An antibody against the acidic helix of a DUF3240 protein

Let us begin with an aspartate. It sits on a helix of our target, a DUF3240 domain-containing protein from Gammaproteobacteria, about a turn beyond a run of other acidic residues and between a valine and a tyrosine. A binder here meets negative charge and hydrophobic surface side by side.

Here is the target: MRTLLMINIPPTLEEDMVDYLLALDDVDGFTTFAVNGHGEGSYANVAEQVSGHRRRIHFEVLVEPGTVGTVIAGLANQVGKGIHYWYLPVSGFGQT

And here is our starting antibody Fv: VH: EVKLEESGGGLVQPGGSMKLSCVASRFSRSLPRINWVRQSPEKGLEWVAQIKSKFFGYATHYAESVKGRFTISRDDSKSSVYLQMNNLRAEDTGIYYCTGFMFSNWGQGTLVTVSA VL: DIVMTQAAPSVPVTPGESVSISCRSSKSLVDSSGNILLYWFLQRPGQSPQLLIYRASFRNSGVPDRFSGSGSGTAFTLRISRVEAEDVGVYYCMQRGDAPITFGAGTKLELK

Structure prediction before any mutation:
């Protein structure tokens, strides 16, 4: 069984987040994409104030369920503030 | 946890060259960004160079004092980072450490002595 | 370059007492998200530097809770309560908020 861990960060943390995940033996890989964030939170700069949305980077990390706690525990201290995360059980996964 | 081990230091004459190696204990995976930091009695701890992960194109950065003379490189298939040091000067003398992006893992250091 | 200043080159202390070590930066180390890019290290005699504190206030794994970091902007403090013999060494602050990465000159903790 796998768990999909979703992590949403401010762009200034991208390099540290990538390196953090690369340093974890139990994380085999991840996918990133740039997104626009809407909702609660303040805008970080004038460009975001003008556009009305926050630039964010989203990470998808497919992990064993037991690994989720390890990843989450290091986010604030090894990566930084302003990180949102959630996770879901995955019905199945595979590779061709 | 990842362990780092430096090697390749020794005695070299001014103007000479030397290549340092840093081997990580983790295999089969891309490494995060890695730094070289050196230490001397005169200058204390001094950051020397950084190479970024594969995800950031292995981009390299250097302290001004070594730019043009030192080249950092990596081979992730061997879990290794290298520092090629050319045109060495007396002020390059020191203990050279490799360390990760959070500076939480440091190797034991390798001594480089540049002396006539 | 950001200059990191540790004004005290050494601090004597009696075992069991508390001590504070100061570090100042020539520019703010706070990023746009409020992260503080200041780190503390201990180097014991004959050893490599050891990370004590990330990001001004987070203890590294295995570091006793008698070590604590504080500060923001340009002024930072490492506090060591109930100093023990194994705390002897040189304490360095470091910033990575602006290139190049720079270190303080160190503060040596000496037992009386």
């Amino acid at each position: 069984m796998r768990t999909l861990l979703m992590i949403n960060i401010p762009p200034t943390l991208e390099e540290d987040m990538v390196d953090y995940l690369l340093a974890l033996d139990d994380v085999d890989g991840f996918t990133t994409f740039a997104v626009n964030g809407h909702g609660e939170g303040s805008y970080a700069n004038v460009a975001e104030q003008v556009s009305g949305h926050r630039r964010r980077i989203h990470f998808e990390v497919l992990v064993e369920p037991g690994t989720v706690g390890t990843v989450i525990a290091g986010l604030a201290n090894q990566v930084g503030k302003g990180i949102h995360y959630w996770y879901l059980p995955v019905s199945g996964f595979g590779q061709t | 946890e990842v362990k780092l081990e430096e090697s390749g230091g020794g005695l070299v004459q001014p103007g000479g060259s030397m290549k340092l190696s840093c081997v990580a204990s983790r295999f089969s995976r891309s490494l995060p960004r890695i730094n070289w930091v050196r230490q001397s009695p005169e200058k204390g701890l001094e950051w020397v160079a950084q190479i970024k992960s594969k995800f950031f194109g292995y981009a390299t950065h250097y302290a001004e004092s070594v730019k043009g003379r030192f080249t950092i490189s990596r081979d992730d298939s061997k879990s290794s980072v290298y520092l090629q040091m050319n045109n060495l000067r007396a002020e390059d003398t020191g203990i050279y450490y490799c360390t990760g992006f959070m500076f939480s893992n440091w190797g034991q250091g390798t001594l480089v002595t540049v002396s006539a | 370059d950001i200059v990191m200043t540790q004004a005290a080159p050494s601090v004597p202390v009696t075992p069991g007492e508390s001590v504070s070590i100061s570090c100042r930066s020539s520019k703010s180390l706070v990023d746009s998200s409020g992260n503080i890019l200041l780190y503390w290290f201990l180097q014991r005699p004959g050893q490599s530097p050891q990370l004590l504190i990330y990001r001004a206030s987070f203890r590294n794994s295995g570091v006793p809770d008698r070590f604590s970091g504080s500060g923001s902007g340009t002024a930072f403090t490492l506090r060591i309560s109930r100093v023990e013999a194994e705390d002897v060494g040189v304490y360095y602050c470091m910033q990575r908020g602006d290139a190049p990465i720079t270190f303080g000159a160190g503060t040596k903790l000496e037992l009386k």

Every structure and binding outcome we discuss is computed rather than measured. Antibody residues carry HC or LC, for heavy or light chain, and are numbered sequentially along each chain. Residues without a prefix are the target's.

Our aspartate is D19. At the start, HC R33 forms salt bridges with it and with E15 and D16. HC K52 also pairs with E15, and LC R55 and LC R96 with D16. HC F55, HC F56 and HC F101 lie against the helix, while the light chain covers N77 through K81.

We start with HC G57→N + HC S104→A + LC F58→N, which is predicted to leave the antibody about as potent a binder as before. Neither heavy-chain position has a lasting contact, before or after. At LC 58, asparagine rests against N77 as phenylalanine did, so that contact does not seem to need a ring.

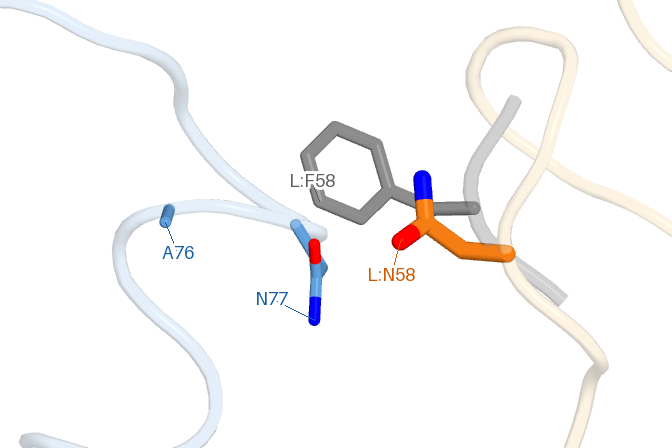
LC F58→N beside target A76 and N77, with the old side chain in gray, the new one in orange and target residues in blue. In every panel, a dashed line is a polar contact in that particular model; the description keeps to bonds found in a majority of the models.

With HC R29→K + HC M102→N + LC F58→N, predicted binding holds about steady. The lysine gives up arginine's salt bridge to D28 but hydrogen-bonds to the backbone of L21, L22 and L24 as well as V27. HC N102 replaces packing on Q78 with a hydrogen bond, and LC N58 only grazes N77. These exchanges may roughly cancel.

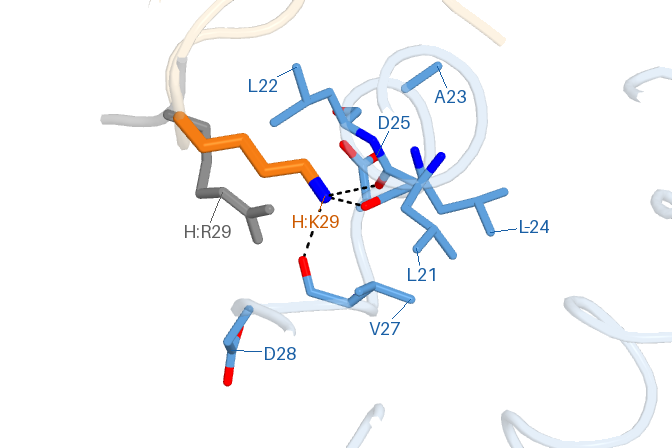
HC R29→K with target L21 through D25, V27 and D28.

If we make HC F56→E + HC F101→L + LC F58→Y, the starting design is expected to remain the better binder. HC F56 lay across E14, E15 and V18. Glutamate still reaches V18, but brings a negative charge close to E14, which probably repels it. HC L101 largely loses the ring's packing on D19 and Y20, while LC Y58 keeps the N77 contact.

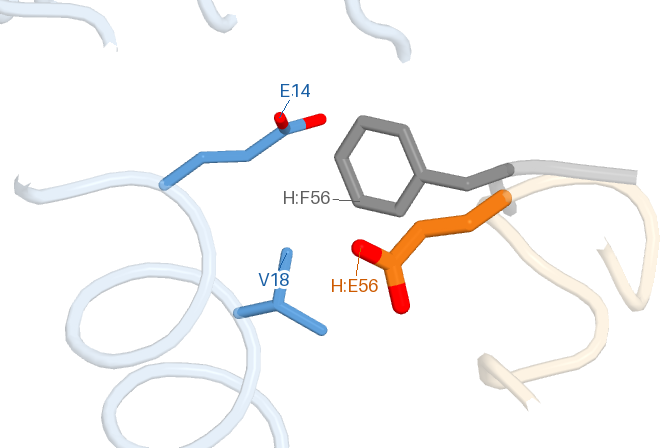
HC F56→E near target E14 and V18, with the old binder laid onto the new pose.

After HC K52→R + HC F55→L + LC S33→Q, the computed affinity is about the same. Arginine preserves the salt bridge to E15, and leucine the hydrophobic contact with V18, so the chemistry changes little. LC Q33 settles against P10, which serine only brushed, without evident benefit.

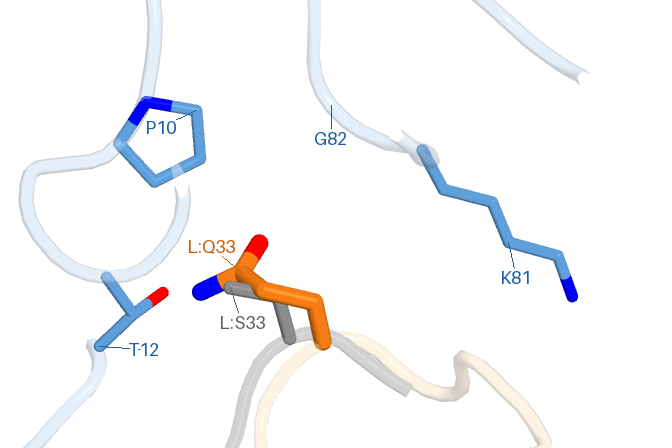
LC S33→Q among target P10, T12, K81 and G82.

In terms of predicted binding, HC F55→G + HC F56→L + LC R55→W is a large step backward. The antibody cannot be placed reliably, so we can reason only from the old contacts. Both rings that covered V18 are gone, and tryptophan cannot reproduce the salt bridge from LC R55 to D16. Any of these losses could matter.

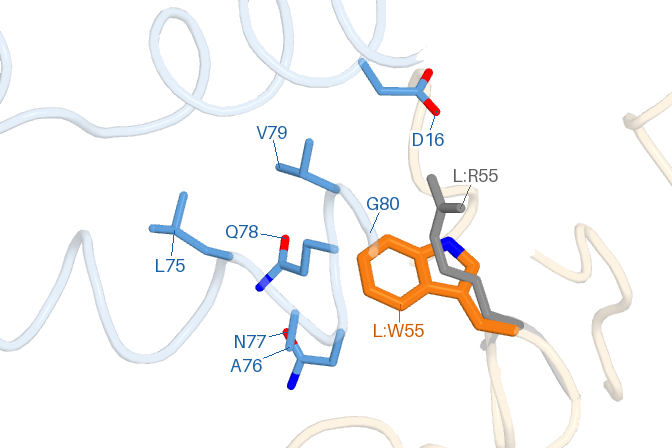
LC R55→W, laid onto the earlier design's pose, with target D16 and L75 through G80.

Now take HC R29→G + LC D31→N + LC R96→D. Which way does predicted binding move? Hardly at all. Glycine loses the contacts with V27 and D28, LC D96 loses the salt bridge to D16, and LC 31 has no stable contact either way. Those salt bridges appear dispensable here, perhaps because D28 lies off the helix and D16 has other positive partners.

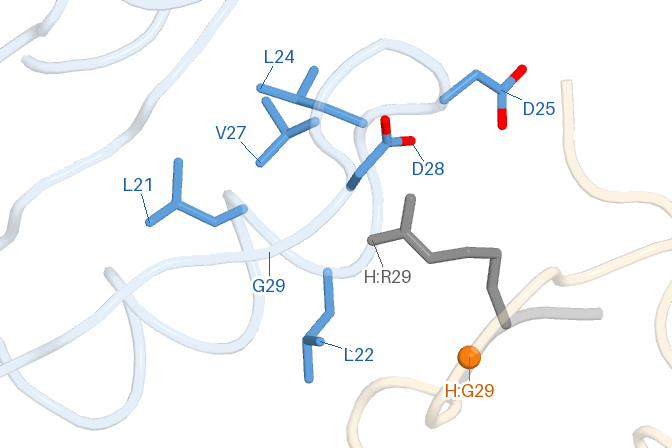
HC R29→G with target residues including L22, D25, V27 and D28.

HC R29→Y + HC S30→N + LC N35→Y is predicted to make the antibody a less potent binder. HC Y29 lets go of V27 and D28, and HC N30, like serine, only skims L22. LC Y35 keeps the contacts with G80 and K81 and adds L13. Since we have just seen the loss of HC R29 tolerated, the contacts offer no clear explanation.

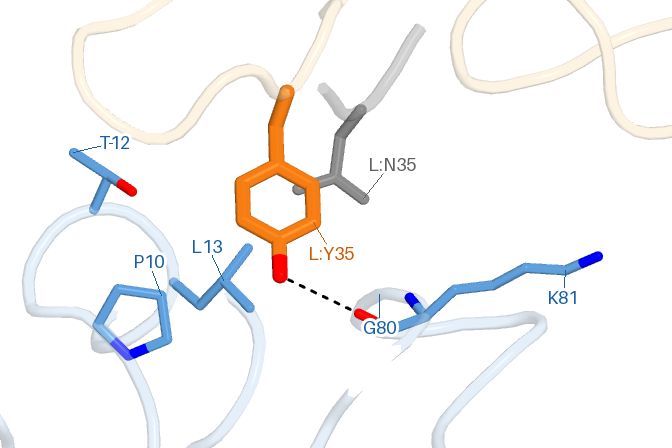
LC N35→Y among target P10, T12, L13, G80 and K81.

With HC R29→K + HC F55→Y + LC F58→N, modelled binding stays about level with the best design so far, still our starting one. Lysine again trades the D28 salt bridge for backbone hydrogen bonds around the end of the helix. HC Y55 extends the ring's packing from V18 to L22, while LC N58 nearly loses touch with N77.

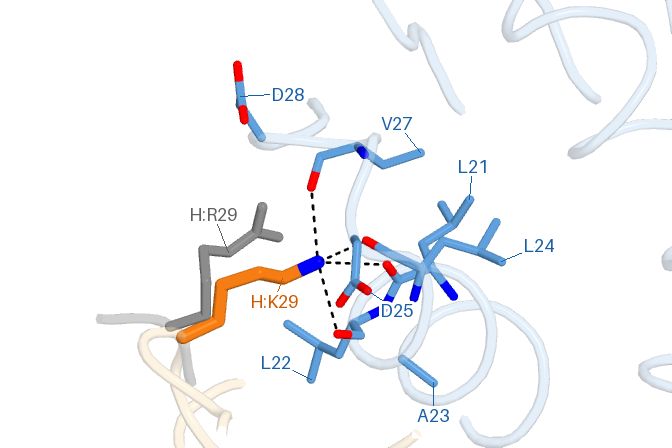
HC R29→K beside target L21 through D25, V27 and D28.

If we introduce HC R33→F + HC F55→R + LC F58→S, the best design so far is expected to bind far better than the result. No dependable pose emerges, so the new contacts are unknown. Phenylalanine removes the positive charge that served E15, D16 and D19, arginine puts a charge where a ring met V18, and serine offers N77 less surface. All are plausible costs.

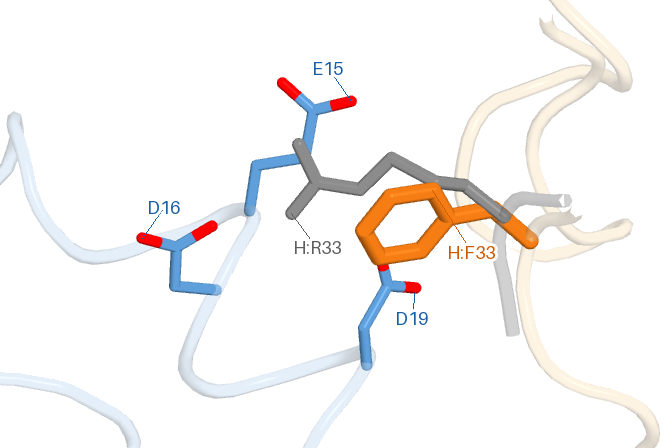
HC R33→F, laid onto the earlier design's pose, with target E15, D16 and D19.

After HC F55→Y + HC M102→G + LC N35→D, predicted affinity is essentially unchanged. The tyrosine spreads from V18 onto L22 and F30. Meanwhile glycine gives up methionine's contact with Q78, and LC D35 stays against G80 but drops the hydrogen bond to the K81 backbone. Either these changes are minor or they offset one another.

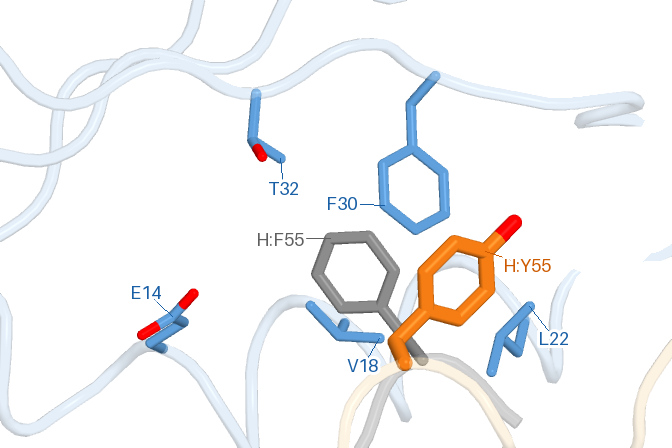
HC F55→Y with target E14, V18, L22, F30 and T32.

As far as computed binding goes, HC S30→V + HC R33→K + LC Y54→F is neither a gain nor a loss. Lysine keeps the salt bridges to E15 and D19, though not to D16, so it seems able to do most of arginine's job. Valine fits more snugly against L22 than serine did, and LC F54 covers N77 and Q78 just as tyrosine did.

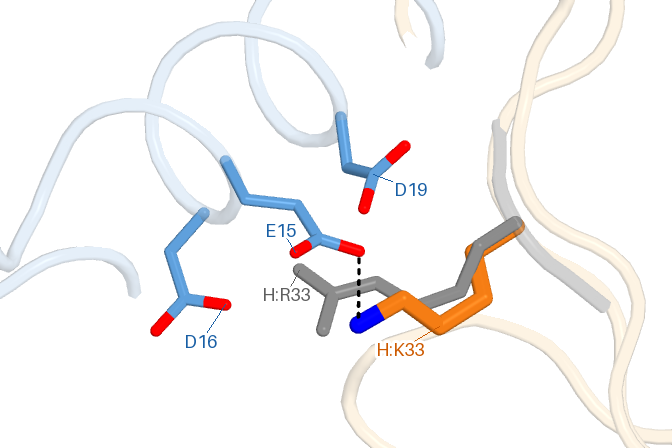
HC R33→K with target E15, D16 and D19.

Next comes HC F55→H + LC S33→F + LC N35→F, and the direction of predicted binding is downward. Histidine still meets V18, and LC F33 now leans on P10. LC F35 lies against G80 and K81, but its ring cannot make asparagine's hydrogen bond. We have seen that loss tolerated with aspartate, so the cost may lie in the added bulk or the more polar ring beside V18.

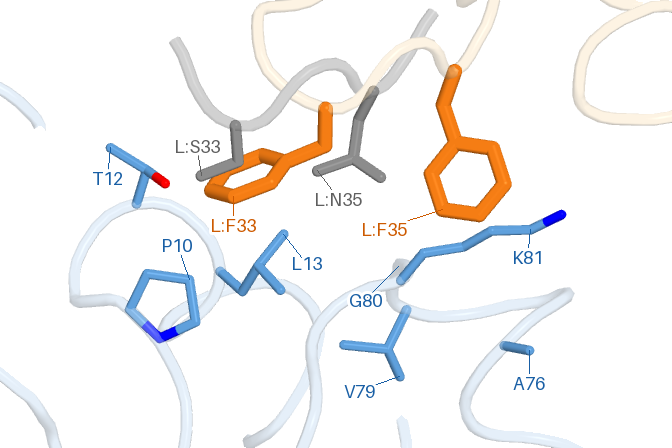
LC N35→F + LC S33→F among target residues including P10, T12, L13, G80 and K81.

HC S30→F + HC F101→H + LC N35→A is predicted to leave the antibody a far less potent binder. HC F30 gains packing on L22, which serine hardly reached. But HC H101 holds on to D19 without Y20, and LC A35 loses both G80 and K81. Loosening the grip on the helix and that loop together may explain the size of the drop.

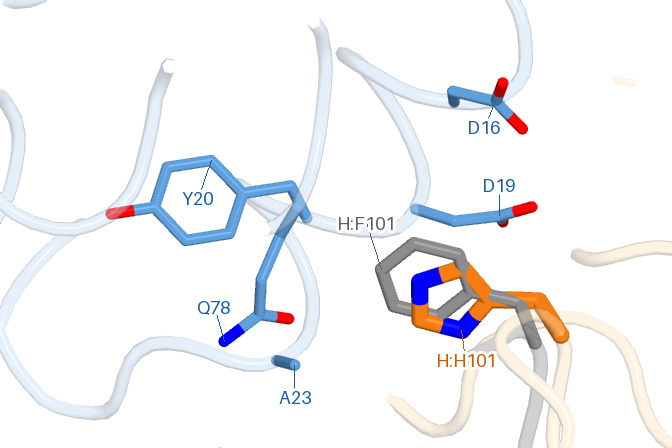
HC F101→H with target D16, D19, Y20, A23 and Q78.

With HC S53→V + HC F55→Y + LC S33→N, predicted binding improves, and we carry all three mutations forward. Valine sits against L22, where serine made only glancing contact. Tyrosine keeps V18, extends over E14, F30 and T32, and hydrogen-bonds to E14 and T32, which phenylalanine's side chain cannot do. LC 33 stays at the fringe of the interface. Our earlier designs with HC Y55 show neither those hydrogen bonds nor a gain, so the tyrosine may need its new neighbor HC V53, although nothing isolates either mutation.

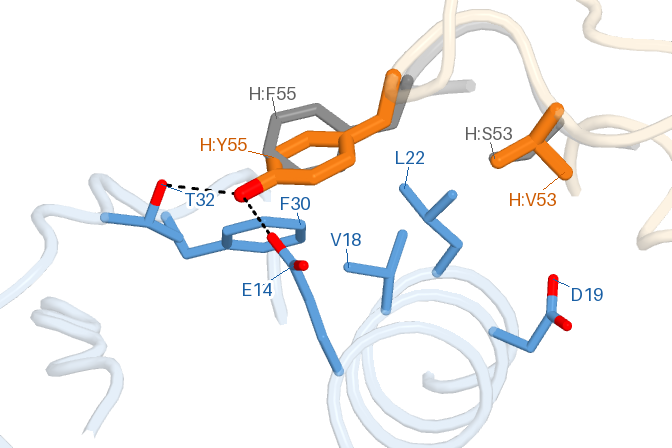
HC F55→Y + HC S53→V with target E14, V18, D19, L22, F30 and T32.

If we add HC R33→M + HC M102→R + LC F58→R, the best design so far is expected to be outperformed, so these mutations stay too. Methionine keeps the packing on E15 but surrenders the salt bridges of HC R33. However, HC R102, replacing a methionine that by now only brushed Q78, forms its own salt bridge with D19 and hydrogen-bonds to the backbone of D16 and Q78. LC R58 adds a hydrogen bond to the packing on N77. The positive partner of D19 has in effect moved to a position that links two target helices, which plausibly makes up for losing HC R33.

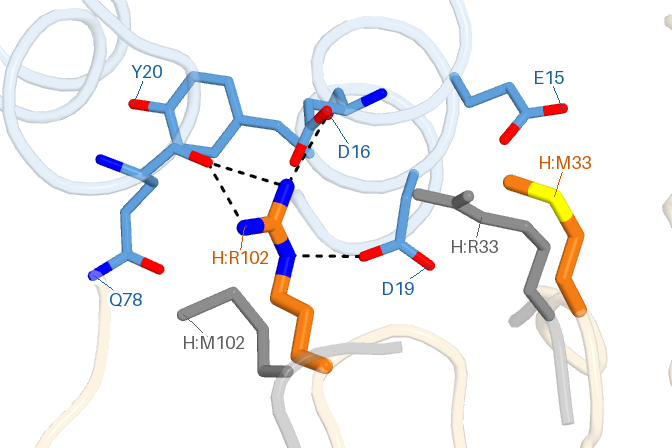
HC R33→M + HC M102→R with target E15, D16, D19, Y20 and Q78.

After HC R29→A + HC F101→N + LC R58→V, computed affinity is lower than in the design we just kept. Alanine abandons L24, D25 and V27. HC N101 hydrogen-bonds to E15, but the ring it replaces lay across E15, D16 and D19. Valine loses the hydrogen bond to N77, and elsewhere LC R55 loses its salt bridge to D16. The contacts gained apparently cannot repay all this.

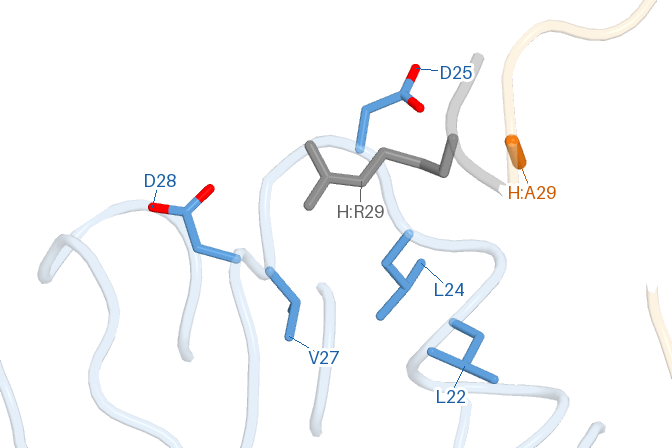
HC R29→A with target L22, L24, D25, V27 and D28.

Now consider HC S28→H + HC V53→I + HC R102→G, where predicted binding heads downward. Histidine keeps serine's hydrogen bond to D25, while isoleucine, though larger than valine, only skims V18 and L22. Glycine erases the arginine's links to D16, D19 and Q78. That seems the likeliest cost: glycine was tolerated here earlier, but HC R33 was then present to pair with D19.

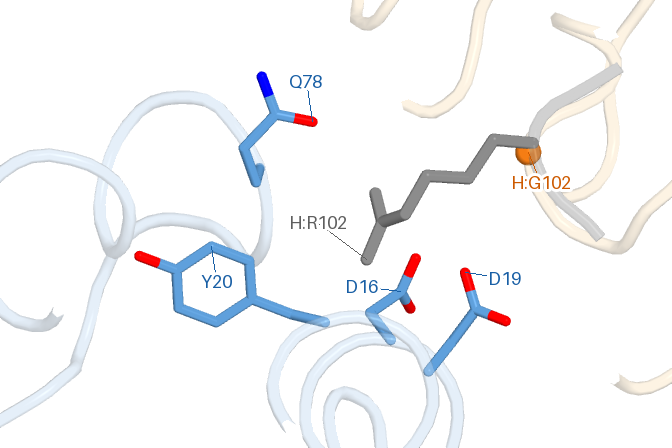
HC R102→G with target D16, D19, Y20 and Q78.

Our best design overall therefore carries HC R33→M + HC S53→V + HC F55→Y + HC M102→R + LC S33→N + LC F58→R. It is predicted to bind far better than the start, with a confidently modelled interface.

Here is its sequence: VH: EVKLEESGGGLVQPGGSMKLSCVASRFSRSLPMINWVRQSPEKGLEWVAQIKVKYFGYATHYAESVKGRFTISRDDSKSSVYLQMNNLRAEDTGIYYCTGFRFSNWGQGTLVTVSA VL: DIVMTQAAPSVPVTPGESVSISCRSSKSLVDSNGNILLYWFLQRPGQSPQLLIYRASRRNSGVPDRFSGSGSGTAFTLRISRVEAEDVGVYYCMQRGDAPITFGAGTKLELK

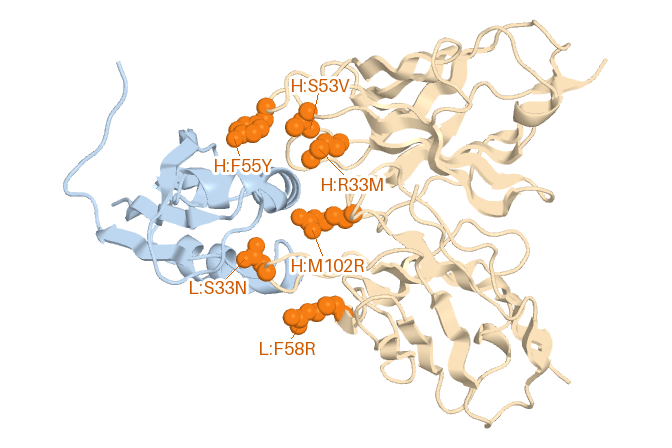
The whole final complex, with the target in pale blue, the antibody in pale orange and the side chains that differ from the start as orange spheres.

So what does this target want from a binder? Since the mutations come in groups, each position's role is an inference. The predictions favor positive partners for the acidic helix: lysine or arginine at HC 52 for E15, arginine at LC 55 for D16, and arginine at HC 102 to join D19 with Q78. Alongside these they favor hydrophobic cover, with phenylalanine at HC 56 and HC 101, valine at HC 53 against L22, and tyrosine at HC 55 to cover V18 and hydrogen-bond to E14 and T32. Along N77 through K81, they favor hydrogen-bonding side chains such as LC R58 and LC N35.

The predictions argue against an acid beside E14, against giving up the rings at HC 56 or HC 101, and against an aromatic or alanine at LC 35. And they argue against leaving D19, the aspartate we began with, without a positive partner.